Biochemist: The target is a bacterial NUDIX hydrolase: MNASAGVLMYRRGEEGIEVLLVHPGGPFWRRKDDGAWSVPKGLIEPGEDPDVAARREFEEEIGTPAAGDLLRLGTVRQSGGKVVEAFALEGDADATGISGGGTVEVEWPRGSGRILSFPEVDRAAWLTLPQARVKMLASQRPFLDRLEAHLRA

The starting nanobody, numbered sequentially like the target, is: QVQLVESGGGLVQAGGSLRLSCAASGFTGDNYLIGWYRQAPGKQRELVAAIYTDGTTLYADFVEGRFTISRGNAKNTVYLQMNSLSVEDTAVYYCATLYMPSPDDYKEYWGQGTQVTVSS

Predicted structure:
């Protein structure tokens, strides 16, 4: 089972809690906004602890180190069975001009040798929790509930 | 239950034109690429043309401007207008889609194909 880990960075803004999310690149998602955004995340390497992977992937995609104490938000299962673990981190980062991450390459059709290639992430944004509930992949929305619950405690 | 149904194939003389249609149903979203592929006997299936929901198109090099892919306004029909056909265009043409319900998850769907035969 392939698993990914990511950091849900949050901060306290004038209109409440904001979270930092990323938008997928490429022609499949370019004009899709609602339900398209996700935590910055990536594949956990063999032998790598999930919190270490989450920090590494956050820095690769956002360009800012994910330094500080992480709060475990647990896992979710995306469509297709992929597992994502997230960690909350209070912090700040410049979301403008994001060009981190790599490229996605998809062979289509299978066996053809034809490769579609596009950027993994095309932008990032700070979103209030209500905005994030609309924009975030449905499978990842439990992370918002879990963050909110922890912050109320 | 995504379904793709091709029509419009047939026999045509070299230099002639055909318009293929692909009727698609059963999609629950719009994060997909629909396109036309072809397979001649003994050859690998190859991309001909594709169109995304945002209207972006791509064409195989061998098309050389002769074919145009387009969507109907109802978004569940995709057309391939094929002009200046030559014998090398003889193949079974398939409507196919690549659907991405999430950024790292893919599903493929194919129609049954429609035969195009170009006679000299």
């Amino acid at each position: 089972m392939n698993a990914s880990a990511g950091v849900l960075m949050y901060r306290r803004g004038e209109e409440g809690i904001e979270v930092l999310l990323v938008h997928p690149g490429g022609p499949f998602w370019r004009r899709k906004d609602d339900g398209a955004w996700s935590v910055p995340k990536g594949l956990i390497e063999p032998g790598e602890d999930p919190d270490v992977a989450a920090r590494r992937e956050f820095e690769e995609e956002i360009g800012t180190p994910a330094a500080g104490d992480l709060l475990r938000l647990g896992t979710v299962r995306q469509s297709g069975g992929k597992v994502v673990e997230a960690f909350a981190l209070e912090g700040d980062a410049d979301a403008t001009g994001i060009s981190g991450g790599g490229t996605v390459e998809v062979e289509w059709p299978r066996g053809s040798g034809r490769i579609l290639s596009f950027p993994e992430v095309d932008r990032a944004a700070w979103l209030t929790l209500p905005q994030a509930r609309v924009k975030m992949l449905a499978s990842q929305r439990p992370f918002l509930d879990r963050l909110e619950a922890h912050l109320r405690a | 239950q995504v379904q793709l149904v091709e029509s419009g194939g047939g026999l045509v003389q070299a230099g002639g034109s055909l318009r293929l249609s692909c009727a698609a149903s059963g999609f629950t979203g719009d994060n997909y690429l629909i396109g036309w592929y072809r397979q001649a006997p003994g050859k690998q299936r190859e991309l001909v043309a594709a169109i995304y929901t945002d209207g972006t198109t791509l064409y195989a090099d061998f098309v050389e401007g002769r074919f145009t892919i387009s969507r109907g306004n109802a978004k569940n029909t995709v057309y391939l207008q094929m002009n200046s056909l030559s014998v090398e265009d003889t193949a079974v043409y398939y409507c196919a889609t690549l659907y991405m319900p999430s950024p790292d998850d893919y599903k493929e769907y194919w129609g049954q194909g429609t035969q195009v035969t170009v006679s000299s």

Structural biologist: Every structure and effect on binding here is a computational prediction, not a measurement.

Biochemist: Is binding enhanced in the first round, with Y52→R in CDR2 and S102→D in CDR3?

Structural biologist: Yes, predicted binding is enhanced, and this becomes the reference we build on. Serine 102 only grazes the target, whereas aspartate rests against target Q78 and S79 and hydrogen-bonds to the S79 and G80 backbone. Arginine 52 keeps tyrosine's contact with target P27 but loses F28, and nearby bonds to target R30 disappear. Since the substitutions come together, neither can claim the gain.

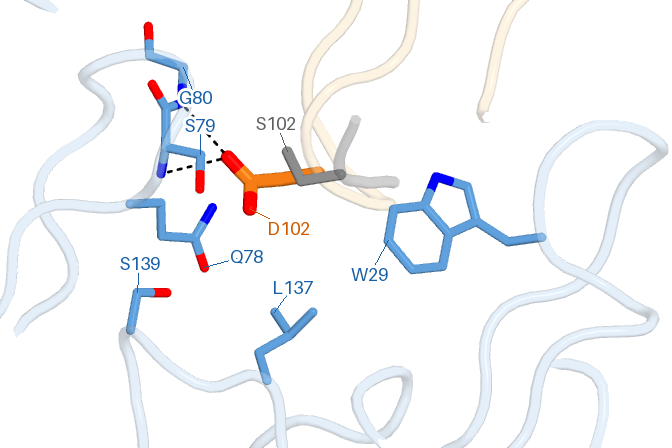
S102→D, with the old side chain gray, the new one orange, and target residues including Q78, S79 and G80 blue. Here and below, any dashes link polar atoms that lie close in one sampled model; the text follows the consensus of the predictions, so the two can differ.

Biochemist: Does M100→F in CDR3 leave binding unchanged?

Structural biologist: No, computed binding goes up, and the reference takes on F100. Both side chains touch target F28 and F118, but phenylalanine trades packing against W29 for L116 while keeping the backbone hydrogen bond to W29. A rigid ring probably suits this aromatic, hydrophobic patch better than flexible methionine.

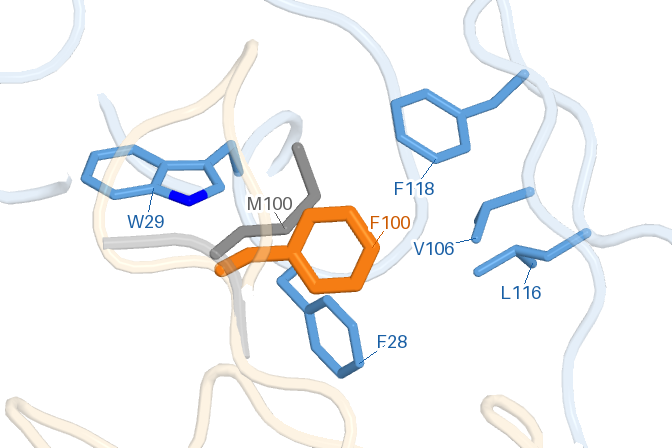
M100→F beside target F28, W29, L116 and F118.

Biochemist: If E108→D in CDR3 were built, would it beat the reference?

Structural biologist: Probably not; it is predicted to fall short. Either acid forms a salt bridge with target R110, so the local contacts don't readily explain the drop. Elsewhere, binder N31 and T53 lose target F28 and P27, respectively.

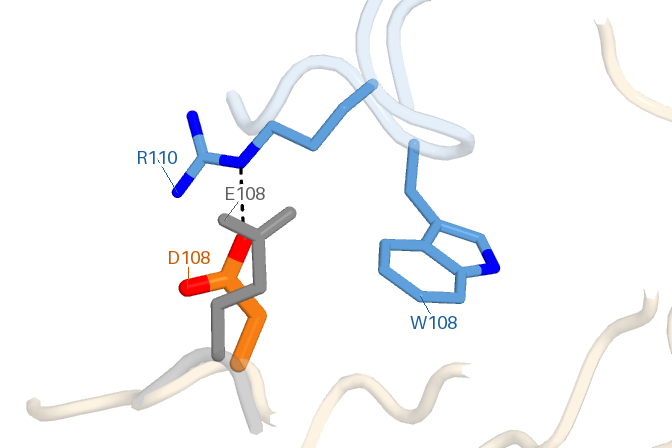
E108→D beside target W108 and R110.

Biochemist: Is L98→F in CDR3 bad news for binding?

Structural biologist: Yes, modelled binding suffers. Leucine nestles against target V106 and W108, while phenylalanine meets P109 instead and the whole binder shifts. The ring may be too bulky for leucine's space.

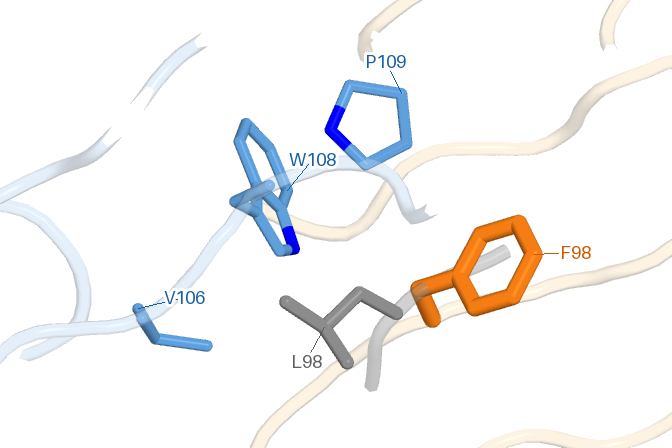
L98→F beside target V106, W108 and P109.

Biochemist: Is the CDR1 variant N31→D a stronger binder?

Structural biologist: No, it is predicted to be far weaker. Asparagine touches target F28 and hydrogen-bonds to K32. An acid might seem a natural partner for that lysine, but the variant cannot be placed reliably on the target, leaving the cause unclear.

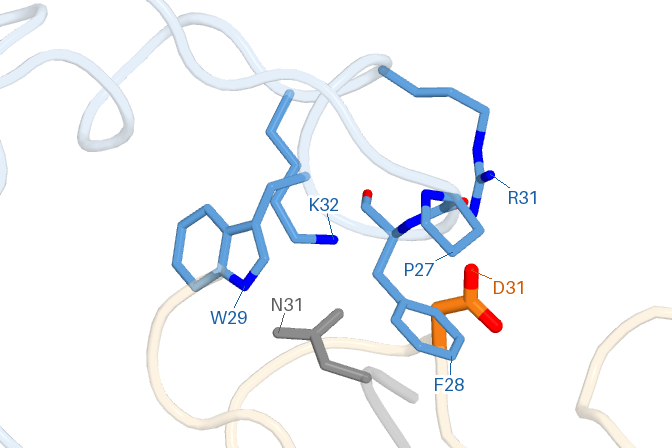
N31→D laid onto the earlier design's pose, near target F28, W29 and K32.

Biochemist: If the binder carried D102→A, would binding get stronger?

Structural biologist: No, it is expected to stay about the same, so we keep D102. Alanine gives up the hydrogen bonds to target S79 and G80 and touches L137, while binder D105 picks up the target's G80 backbone. Aspartate's bonds therefore look replaceable.

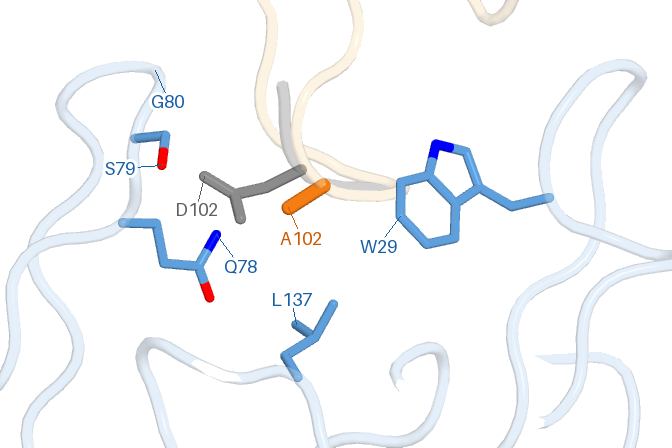
D102→A beside target Q78, S79, G80 and L137.

Biochemist: Does P103→T in CDR3 enhance binding?

Structural biologist: No, predicted binding is greatly diminished. Proline sits among target P24, W29 and L137, and with threonine no dependable arrangement emerges. Proline likely supplies both a compact nonpolar surface and a backbone constraint that shapes the loop.

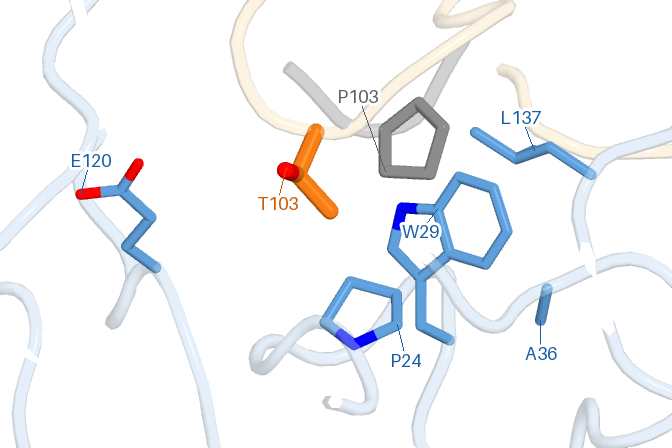
P103→T beside target P24, W29 and L137.

Biochemist: Is binding unchanged by P101→T, in the same loop?

Structural biologist: No, computed binding goes down sharply. This proline lies against target S79 and G80. The threonine variant's placement is uncertain, so I can only infer that the loop needs stiffness here too.

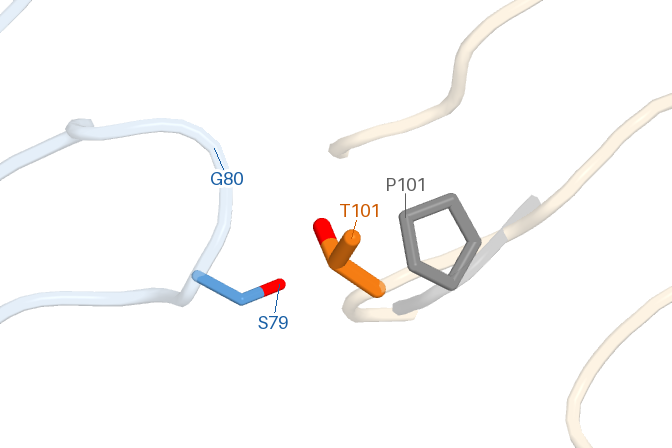
P101→T beside target S79 and G80.

Biochemist: Would G35→H in CDR1, together with P103→L, beat the reference?

Structural biologist: Probably not; the prediction falls far short. In the reference, G35 just brushes target W108 and P103 occupies its nonpolar niche, but the variant finds no convincing fit. Losing proline could be enough, although this round cannot separate the two substitutions.

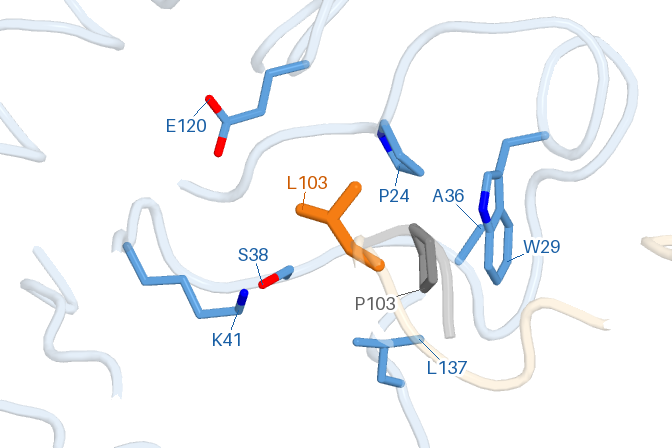
P103→L beside target P24, W29 and L137.

Biochemist: Does G35→W alone spell trouble?

Structural biologist: Yes, predicted binding suffers. Tryptophan reaches target W108 and P109, making contact that glycine cannot, but binder N31 and T53 come away from target F28 and P27. The added bulk may disturb neighboring packing.

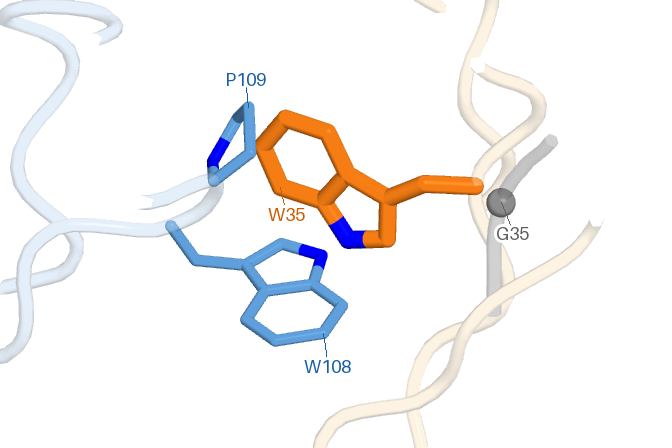
G35→W beside target W108 and P109.

Biochemist: Does P103→Y make a stronger binder?

Structural biologist: No, a much weaker one, as modelled. Tyrosine keeps target P24, reaches residues including V22 and V121, and hydrogen-bonds to E61 and the K41 backbone. However, it abandons W29 and L137, and binder F100 loses its hydrogen bond to target W29. Extra contacts apparently cannot replace proline's fit and loop geometry.

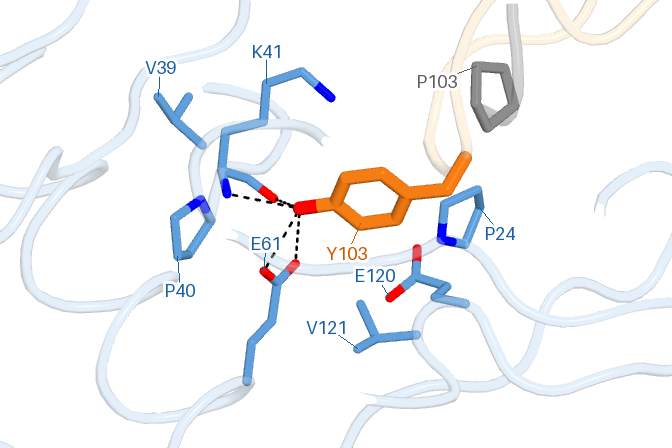
P103→Y beside target P24, K41, E61, E120 and V121.

Biochemist: With I51→L in CDR2, would binding get stronger?

Structural biologist: Yes, it is predicted to get much stronger, making this the new reference. Isoleucine hardly reaches target W108, whereas with leucine the binder's backbone hydrogen-bonds to it. Binder framework W110 also settles against target R110. Moving the side chain's branch point outward may let the backbone seat better.

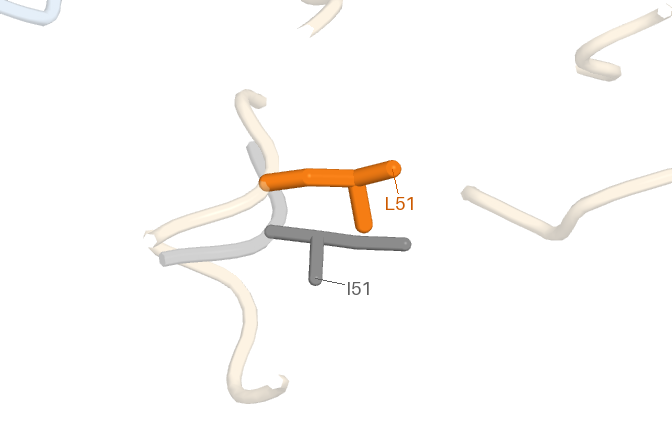
I51→L, with no target residue close enough to draw.

Biochemist: Is binding enhanced by G29→Y in CDR1 combined with E108→D?

Structural biologist: No, computed binding is diminished. Neither residue at binder position 29 makes lasting contact. Aspartate 108 keeps the salt bridge to target R110 but loses glutamate's packing there. Its earlier showing makes it the likelier cause.

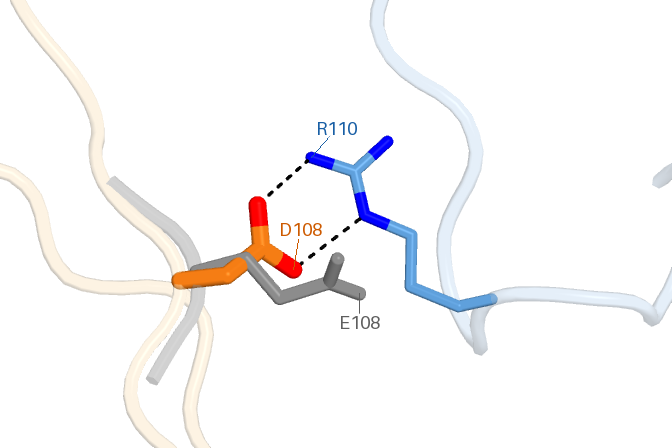
E108→D beside target R110.

Biochemist: Does G29→Y by itself leave binding unchanged?

Structural biologist: Yes, essentially unchanged in the prediction, and the reference keeps glycine. Tyrosine again finds no steady partner on the target, which points to E108→D as the previous round's liability.

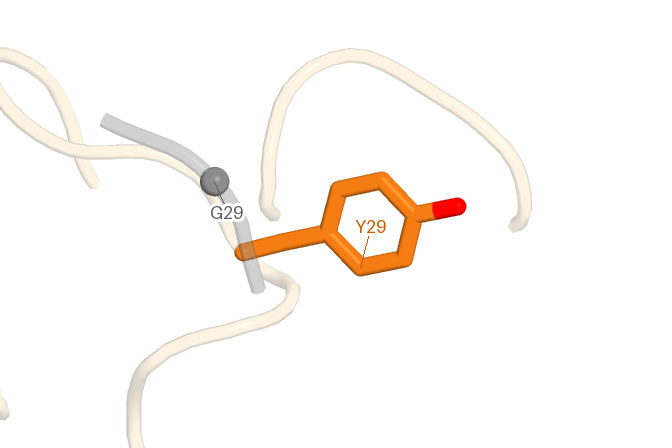
G29→Y, with the old binder laid onto the new pose and no target residue close enough to draw.

Biochemist: Would D105→E in CDR3 outdo the reference?

Structural biologist: Probably not; they are predicted to be even, so D105 stays. Aspartate skims target G80, G81 and K82, while the longer glutamate lies against G80 and K82 and hydrogen-bonds to Q78. The cost of ordering a more flexible side chain may cancel that gain.

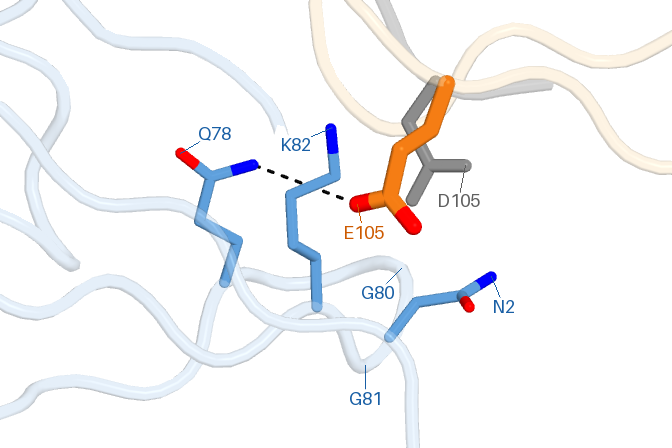
D105→E beside target Q78, G80, G81 and K82.

Biochemist: Is reverting with R52→Y and D102→S bad news?

Structural biologist: Yes, modelled binding suffers badly. Tyrosine hydrogen-bonds to the target's W108 backbone and removes arginine's like-charge encounter with target R114, but binder A50 and L51 lose their hold on W108. Serine trades the bonds to target S79 and G80 for one to Q78. Since alanine is tolerated at 102, I suspect the CDR2 disturbance, though no variant isolates it.

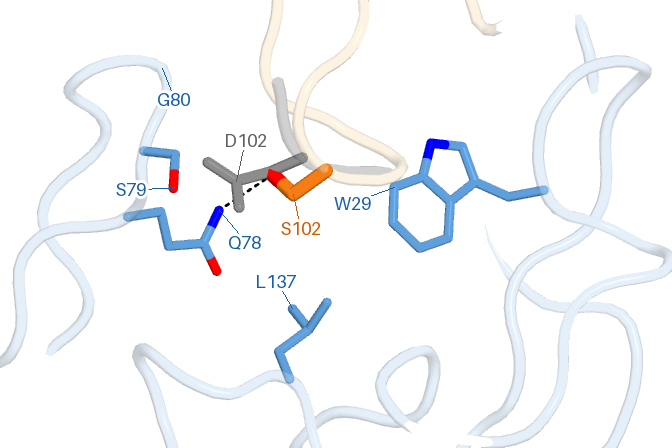
D102→S beside target Q78, S79, G80 and L137.

Biochemist: Which design comes out best overall?

Structural biologist: The one carrying I51→L, Y52→R, M100→F and S102→D, predicted to bind far better than the start: QVQLVESGGGLVQAGGSLRLSCAASGFTGDNYLIGWYRQAPGKQRELVAALRTDGTTLYADFVEGRFTISRGNAKNTVYLQMNSLSVEDTAVYYCATLYFPDPDDYKEYWGQGTQVTVSS

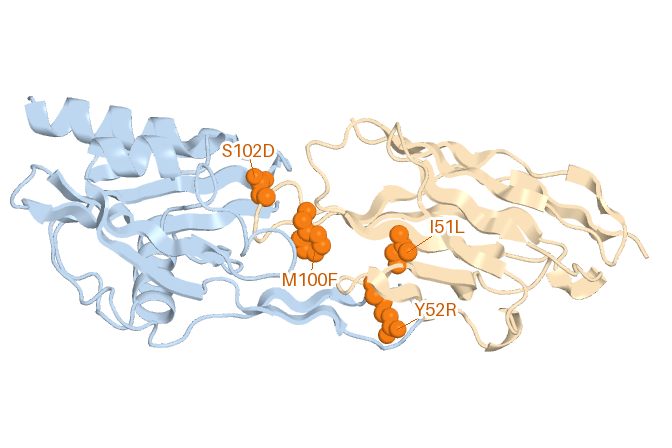
The final complex, with the target pale blue, the binder pale orange and side chains that differ from the start as orange spheres.

Biochemist: So what does this target want from a binder?

Structural biologist: The predictions favor a well-shaped CDR3: aromatic F100 against target F28, L116 and F118, proline at both 101 and 103, and leucine at 98 against target V106 and W108. Acids meet the target's positive charges, with binder D104 facing K41 and K82, and binder E108 facing R110. In CDR2, they favor leucine at 51, whose backbone engages target W108. Binder R52 and D102 are favored as a pair, though 102 accepts alanine, and binder positions 29 and 105 tolerate the substitutions tried.

On the binder, the predictions argue against replacing either proline, adding bulk at 35 or 98, putting aspartate in place of N31, or shortening E108. Additional contacts are no sure gain, especially when they displace existing ones.